The target was an IS200/IS605 family transposase.

Target sequence: MVIKTRTNVYQTTYHLVFVTKYRQSIFTTKEQQNALKIYFQQIANNHEIHIITQEIKSDYAHLLVSFPPHYSISQVVKKLKGSSARYWFMNYPETKSKLWKGHLWSSSYFVGTTGNVSTNMISDYIKNQHNKVPNKNTYHNT

Starting minibinder sequence: SEDEKFFGKLKKAIVATKGIKDPRLWARTFYRMFKKLIKKFNKANADKYARVELFAPPNDPEDQ

The two are predicted to dock like this:
Amino acid sequence: MVIKTRTNVYQTTYHLVFVTKYRQSIFTTKEQQNALKIYFQQIANNHEIHIITQEIKSDYAHLLVSFPPHYSISQVVKKLKGSSARYWFMNYPETKSKLWKGHLWSSSYFVGTTGNVSTNMISDYIKNQHNKVPNKNTYHNT
Amino acid sequence: SEDEKFFGKLKKAIVATKGIKDPRLWARTFYRMFKKLIKKFNKANADKYARVELFAPPNDPEDQ
């Protein structure tokens, strides 16, 4: 019999939704939208974050990502939002005037997960991503 | 596929809430819309679940 078997719940993917501060239209050209896609991909490459798909419009980013269970959702989001804003303003400093107080992203963001996982596993995983101290949330490959 | 349908409905909700400029009002409104979508999706897909969560600190000065 086959045991490859680790038919486990590791196939969880996350929809991340970031909107620009006050829904300002910042990414108004295809070149700008493509630049932001490159910045997100660079951030993901520097970390164990896999971008499955991304859609950038003038005032939002919608990312579908996966990452290992030892990362929290909030850590991943902080990396993506923080570094992308830094790369953006380094390359498009002229857009800072459109963004009152210099913030690219709204402080609020959305995380959703879809995937073929058990209810208990997805509920526990999301709860532990909210907690400050996810001590034993990781399960290990052997 | 069901994931593509969910992606499309999520995109529609993002677009429909574009007129809401206040970040906290946007987040609450979008959360309510997305919660309804999740309930319908979970009902149609008994072995799949999606959950929307807002990760905004309650004391963020910009959200006050």

All structures and outcomes here were predicted by a model, and none was measured experimentally.

## Round 1: D3→L and W26→R

In the starting binder, D3 on helix 1 only grazed target T114, while W26 on helix 2 rested against target V19 and F110. The variant with D3→L and W26→R was predicted to be a far better binder and became the working design.

The pose shifted. L3 settled against target H15 and G112 through T114, while R26 lay along target R23 and hydrogen-bonded to the Y22 backbone. Leucine probably suited its sheltered site better than a charged aspartate, although either substitution could have driven the gain.

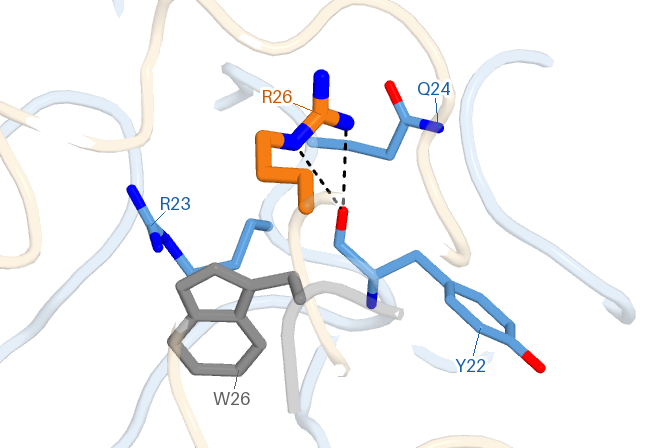
W26→R beside target Y22, R23 and Q24 (blue), with the old side chain gray, the new one orange and the old binder overlaid on the new pose. Dashes in these pictures mark polar contacts in a single prediction; the discussion ignores those that don't recur across predictions.

## Round 2: T17→I and F55→Y

Binder T17, on helix 1, hydrogen-bonded to target R23. F55, on the binder's strand, paired backbones with target Y109 and touched Y109, V111, D124 and Y125. Together, T17→I and F55→Y fell far short of the working design in the predictions.

I17 hardly reached R23, and Y55 held on to Y109 alone. Isoleucine has no hydroxyl, so the lost hydrogen bond was a plausible cause, but this round could not separate the substitutions.

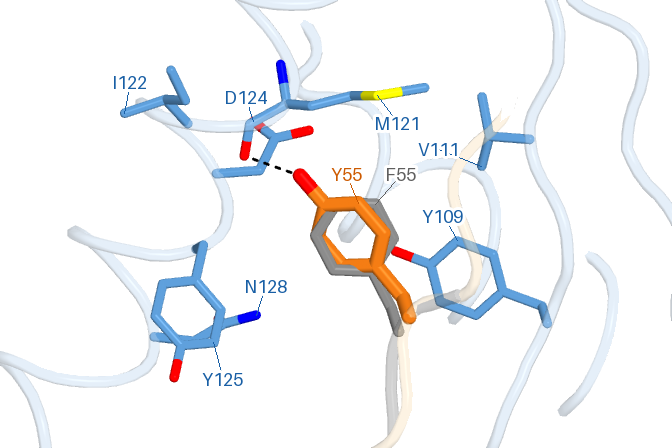
F55→Y among target Y109, V111, D124 and Y125.

## Round 3: T17→Y and I38→V

These substitutions replaced binder T17, the hydrogen-bond partner of target R23, and binder I38, which met target F110 from helix 2. Predicted affinity dropped sharply.

V38 still met F110, but Y17 found no stable contact, and binder I14 lost its backbone hydrogen bond to R23. Tyrosine was probably too long to place its hydroxyl where threonine had, though the smaller valine may also have contributed.

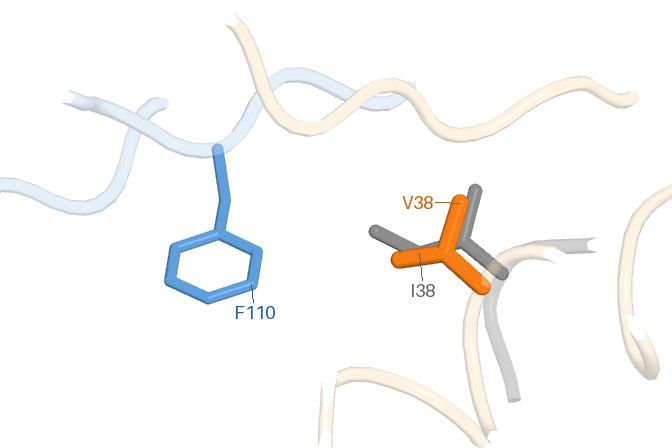
I38→V next to target F110.

## Round 4: R26→Q and P57→R

Binder R26 bonded to the backbone of target Y22 and leaned on R23, while P57, in a binder loop, touched target S107. With R26→Q and P57→R, binding was expected to decrease relative to the working design.

Q26 stayed against R23 but lost the hydrogen bond, and R57 still touched S107. Binder R24 also lost contact with Y22. Glutamine may have lacked arginine's reach, and removing proline may have loosened the loop.

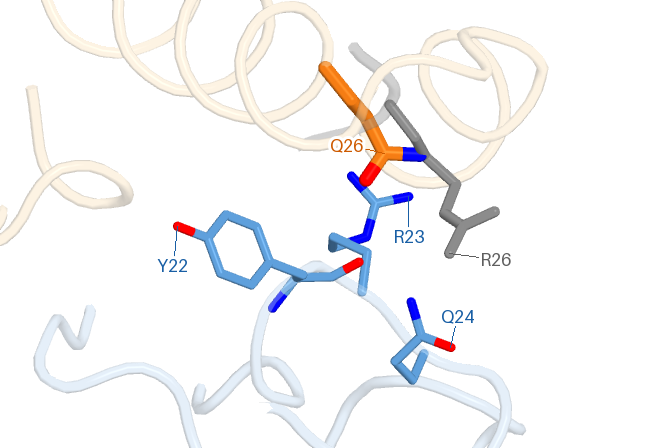
R26→Q with target Y22, R23 and Q24.

## Round 5: L3→Q

Binder L3 sat against target H15, G112, T113 and T114. Modelled with the target, the L3→Q variant appeared to be a much weaker binder.

Q3 hydrogen-bonded to the T113 backbone and still touched T113 and T114, but left H15 and G112. Binder Y49 also lost its backbone pairing with target G115. As the only substitution, this suggested that nonpolar packing at position 3 was worth more than an added hydrogen bond.

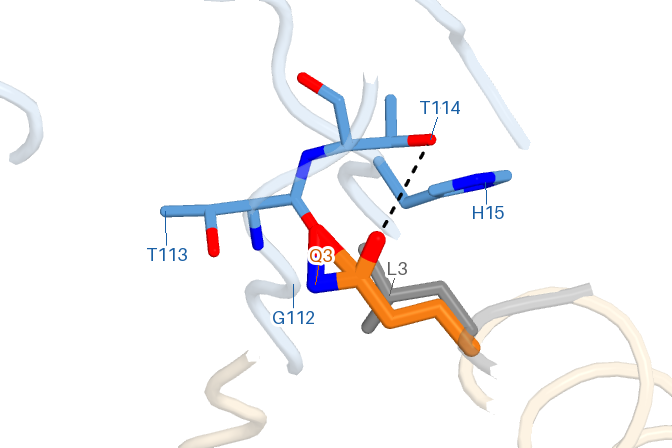
L3→Q near target H15, G112, T113 and T114, with the old binder overlaid on the new pose.

## Round 6: F55→Y

F55→Y was next made alone, at the strand position touching target Y109, V111, D124 and Y125. In the model, it looked neither better nor worse than the working design, which kept F55.

Y55 retained the backbone pairing with Y109 and contact with Y109 and V111. The extra hydroxyl seemed tolerable, pointing to T17→I as the likelier source of the loss in round 2.

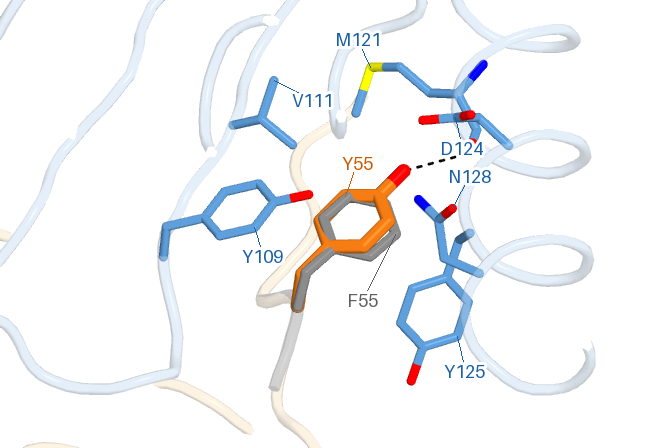
F55→Y with target Y109, V111, M121 and Y125.

## Round 7: T17→Y and E62→D

Binder T17 bonded to target R23. E62, in the binder's tail, formed a salt bridge with target K21 and hydrogen bonds to S106 and the Y22 backbone. The pair T17→Y and E62→D was computed to underperform the working design by a wide margin.

Y17 only brushed R23, and D62 touched Y22 without any of glutamate's polar links. Aspartate has the same charge but is a carbon shorter, so reach may have mattered. Its share was uncertain, because T17→Y had also accompanied a large loss in round 3.

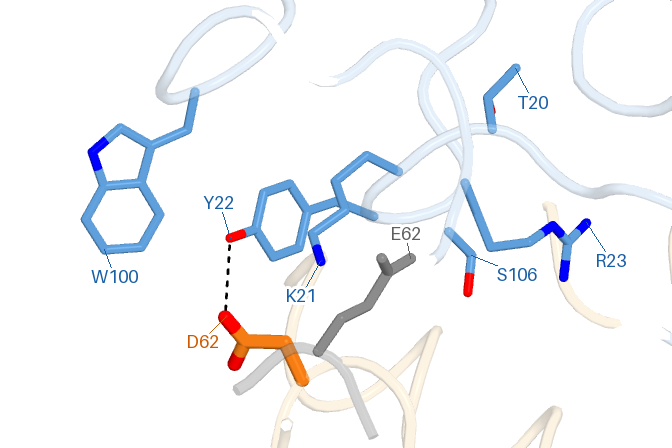
E62→D near target K21, Y22 and S106.

## Round 8: K18→R and Y49→G

Binder K18, on helix 1, hydrogen-bonded to target S58, and binder loop residue Y49 lay against target G115, pairing backbones with it. Predicted affinity rose with K18→R and Y49→G, and both entered the working design.

R18 formed a salt bridge with target D59, despite sitting near the positive charge of target R23. G49 only skimmed target T113 through G115. The salt bridge was a plausible source of the gain, though glycine's flexibility could also have helped.

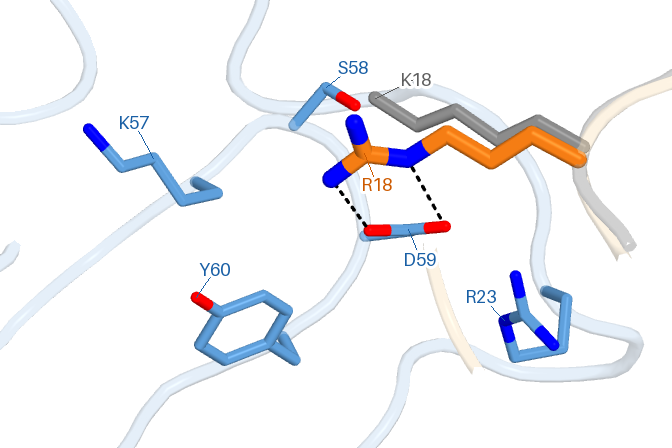
K18→R beside target R23, S58 and D59.

## Round 9: F7→Y and A27→M

Binder F7, on helix 1, nestled among target H15, V17, H62 and G112, while A27, on helix 2, touched target Y22. Binding was expected to weaken with F7→Y and A27→M.

Y7 hydrogen-bonded to the H15 and G112 backbones, and M27 reached target R23 as well as Y22. However, binder L10 and I38 came away from target F110, and binder E53 from target M121. Accommodating the larger side chains may have cost packing elsewhere.

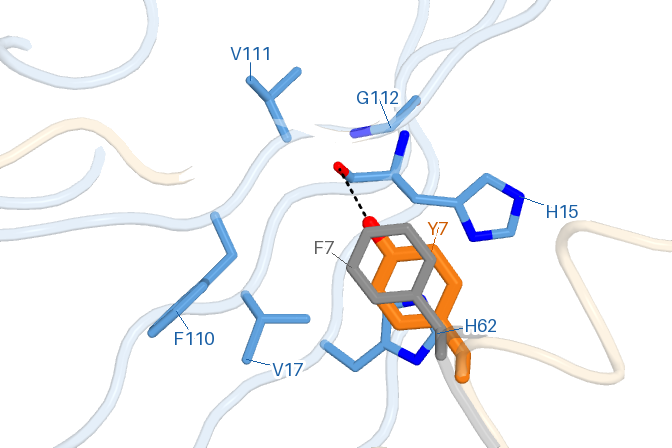
F7→Y among target H15, V17, H62 and G112.

## Round 10: G49→V and F55→L

Binder G49 had little contact with the target, whereas F55 touched target Y109, V111, M121, D124, Y125 and N128. The modelled complex with G49→V and F55→L suggested a weaker binder.

V49 paired backbones with target G115. L55 kept Y109, V111 and Y125 and added I126, but left the others. Either reduced packing or a stiffer loop could have been responsible.

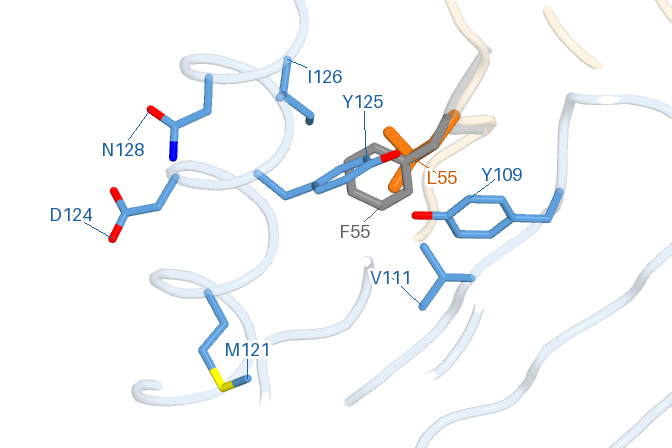
F55→L beside target Y109, V111, Y125 and I126.

## Round 11: K11→I and T17→M

On binder helix 1, K11 formed a salt bridge with target E55, hydrogen-bonded to H62 and touched Y60, while T17 bonded to target R23. The variant with K11→I and T17→M was predicted to bind less well than the working design.

I11 kept only the Y60 contact, and M17 scarcely met R23. Both substitutions put nonpolar side chains opposite charged partners, which probably explained the decline.

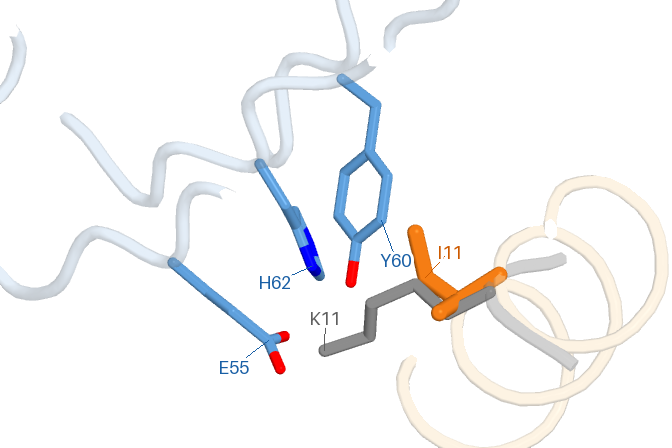
K11→I facing target E55, Y60 and H62.

## Round 12: F7→Y and A56→L

Binder F7 contacted target H15, V17, H62 and G112, and binder loop residue A56 touched target S108. In the predictions, F7→Y with A56→L trailed the working design.

Y7 kept those contacts and again bonded to the H15 and G112 backbones, while L56 stayed on S108. The contacts did not explain the loss. Both Y7 variants fared worse, hinting at a cost for burying the hydroxyl, but F7→Y was never tested alone.

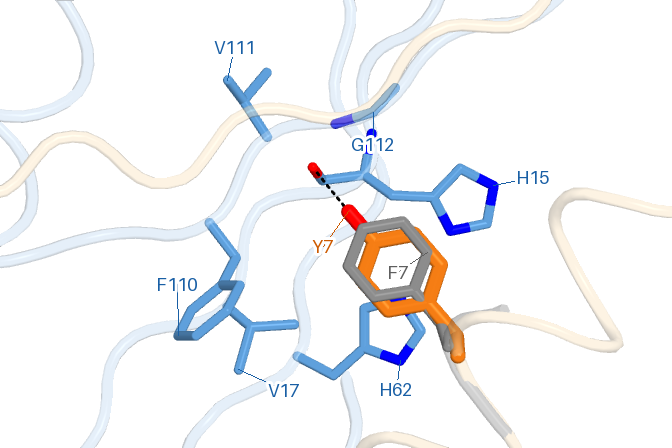
F7→Y with target H15, V17, H62 and G112.

## Round 13: I14→V and V52→P

Binder I14, on helix 1, touched target R23 and Y60 and made a backbone hydrogen bond to R23. V52, in the binder's strand, lightly brushed target V111, G112 and M121. Predicted affinity fell steeply with I14→V and V52→P.

V14 kept its contacts and P52 met target T114, but the pose shifted, drawing binder L3 and F7 away from G112. Proline lacks a backbone NH and fits strands poorly, so a distorted strand was the likelier cause.

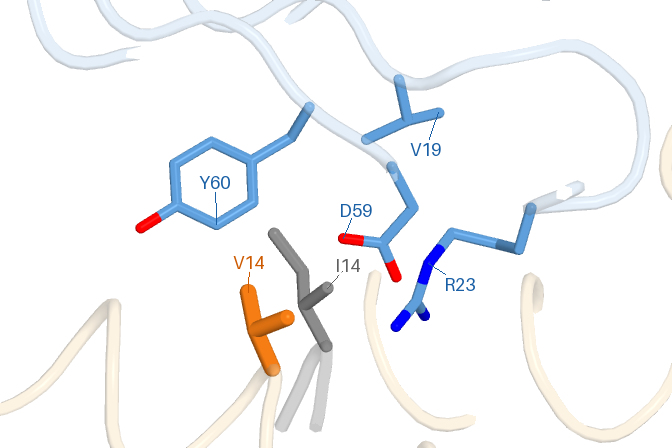
I14→V near target V19, R23 and Y60.

## Round 14: F34→A

Binder F34, on helix 2, rested on target F110. With F34→A, binding was expected to increase, and the substitution was carried forward.

A34 still touched F110. Binder K11 gained packing against target H62, and binder R26 gained a hydrogen bond to the target R23 backbone. The large ring may have crowded the interface, so that a methyl group let the helices seat better.

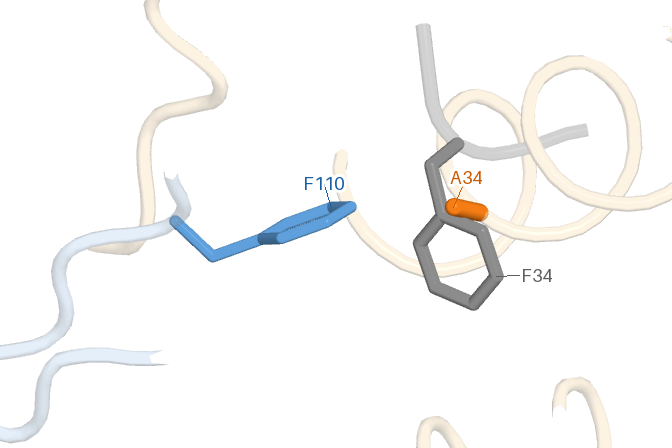
F34→A next to target F110.

## Round 15: T17→D and I38→L

Binder T17 hydrogen-bonded to target R23, and binder I38 touched target F110. Modelled with T17→D and I38→L, the binder seemed about as strong as before, and the working design stayed unchanged.

D17 formed a salt bridge with R23, while L38 had no lasting target contact. Unlike the earlier replacements at position 17, aspartate preserved a polar link to R23. The substitutions may both have been neutral, or may have offset each other.

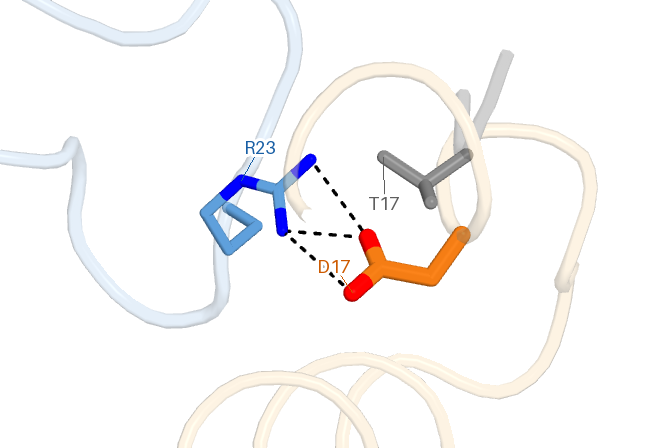
T17→D beside target R23.

## Round 16: G8→A and F55→I

Binder G8, on helix 1, had no stable target contact, while F55 touched target Y109, V111, M121 and Y125. The variant with G8→A and F55→I looked level with the working design in predicted binding and was not kept.

A8 likewise stayed clear of the target. I55 touched only Y109 but preserved the backbone pairing, which may have mattered more here than the ring's wider contacts.

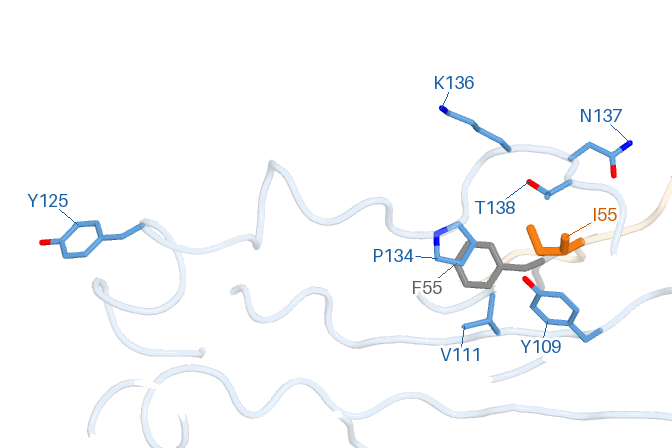
F55→I with target Y109, V111 and Y125.

## Round 17: R18→V and F30→A

Binder R18 formed a salt bridge with target D59, and F30, on helix 2, lay against target V19 and F110. Together, R18→V and F30→A were predicted to perform far below the working design.

Both new residues merely grazed target R23. Losing the salt bridge and the aromatic packing probably accounted for the drop, in unknown proportions.

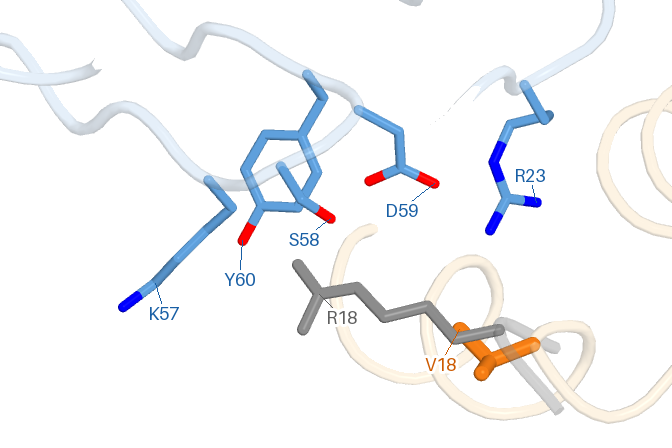
R18→V near target R23, S58 and D59.

## Final design

The best design overall carried D3→L, K18→R, W26→R, F34→A and Y49→G. It was predicted to bind far better than the start, with a confidently modelled interface.

Final sequence: SELEKFFGKLKKAIVATRGIKDPRLRARTFYRMAKKLIKKFNKANADKGARVELFAPPNDPEDQ

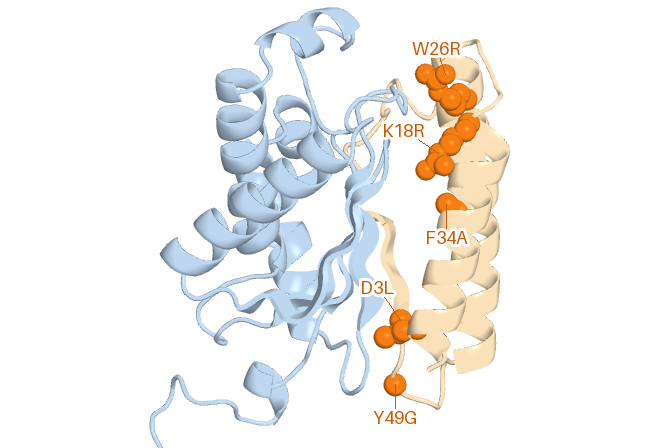
The final complex, with the target pale blue, the binder pale orange and side chains that differ from the start as orange spheres.

## What the predictions favored

On binder helix 1, the predictions favored nonpolar L3 and F7 against the target strands around H15 and G112, with L10 and I14 extending the packing. Polar partners lay alongside: K11 for target E55, a short threonine or aspartate at position 17 for target R23, and R18 for target D59.

On helix 2, they favored R26 reaching the backbone of target Y22 and R23, aromatic F30 over target V19 and F110, and a small alanine at position 34. Binder G49, R51, E53 and F55 paired backbones with target G115, T113, V111 and Y109 in the final model, and position 55 tolerated tyrosine or isoleucine. In the tail, E62 reached target K21.

The clearest thing to avoid was polar glutamine at binder position 3. Paired substitutions argued, less directly, against nonpolar or bulky residues at 17, tyrosine at 7, proline in the strand, loss of the ring at 30, and shortening or neutralizing the charged side chains at 11, 18, 26 and 62.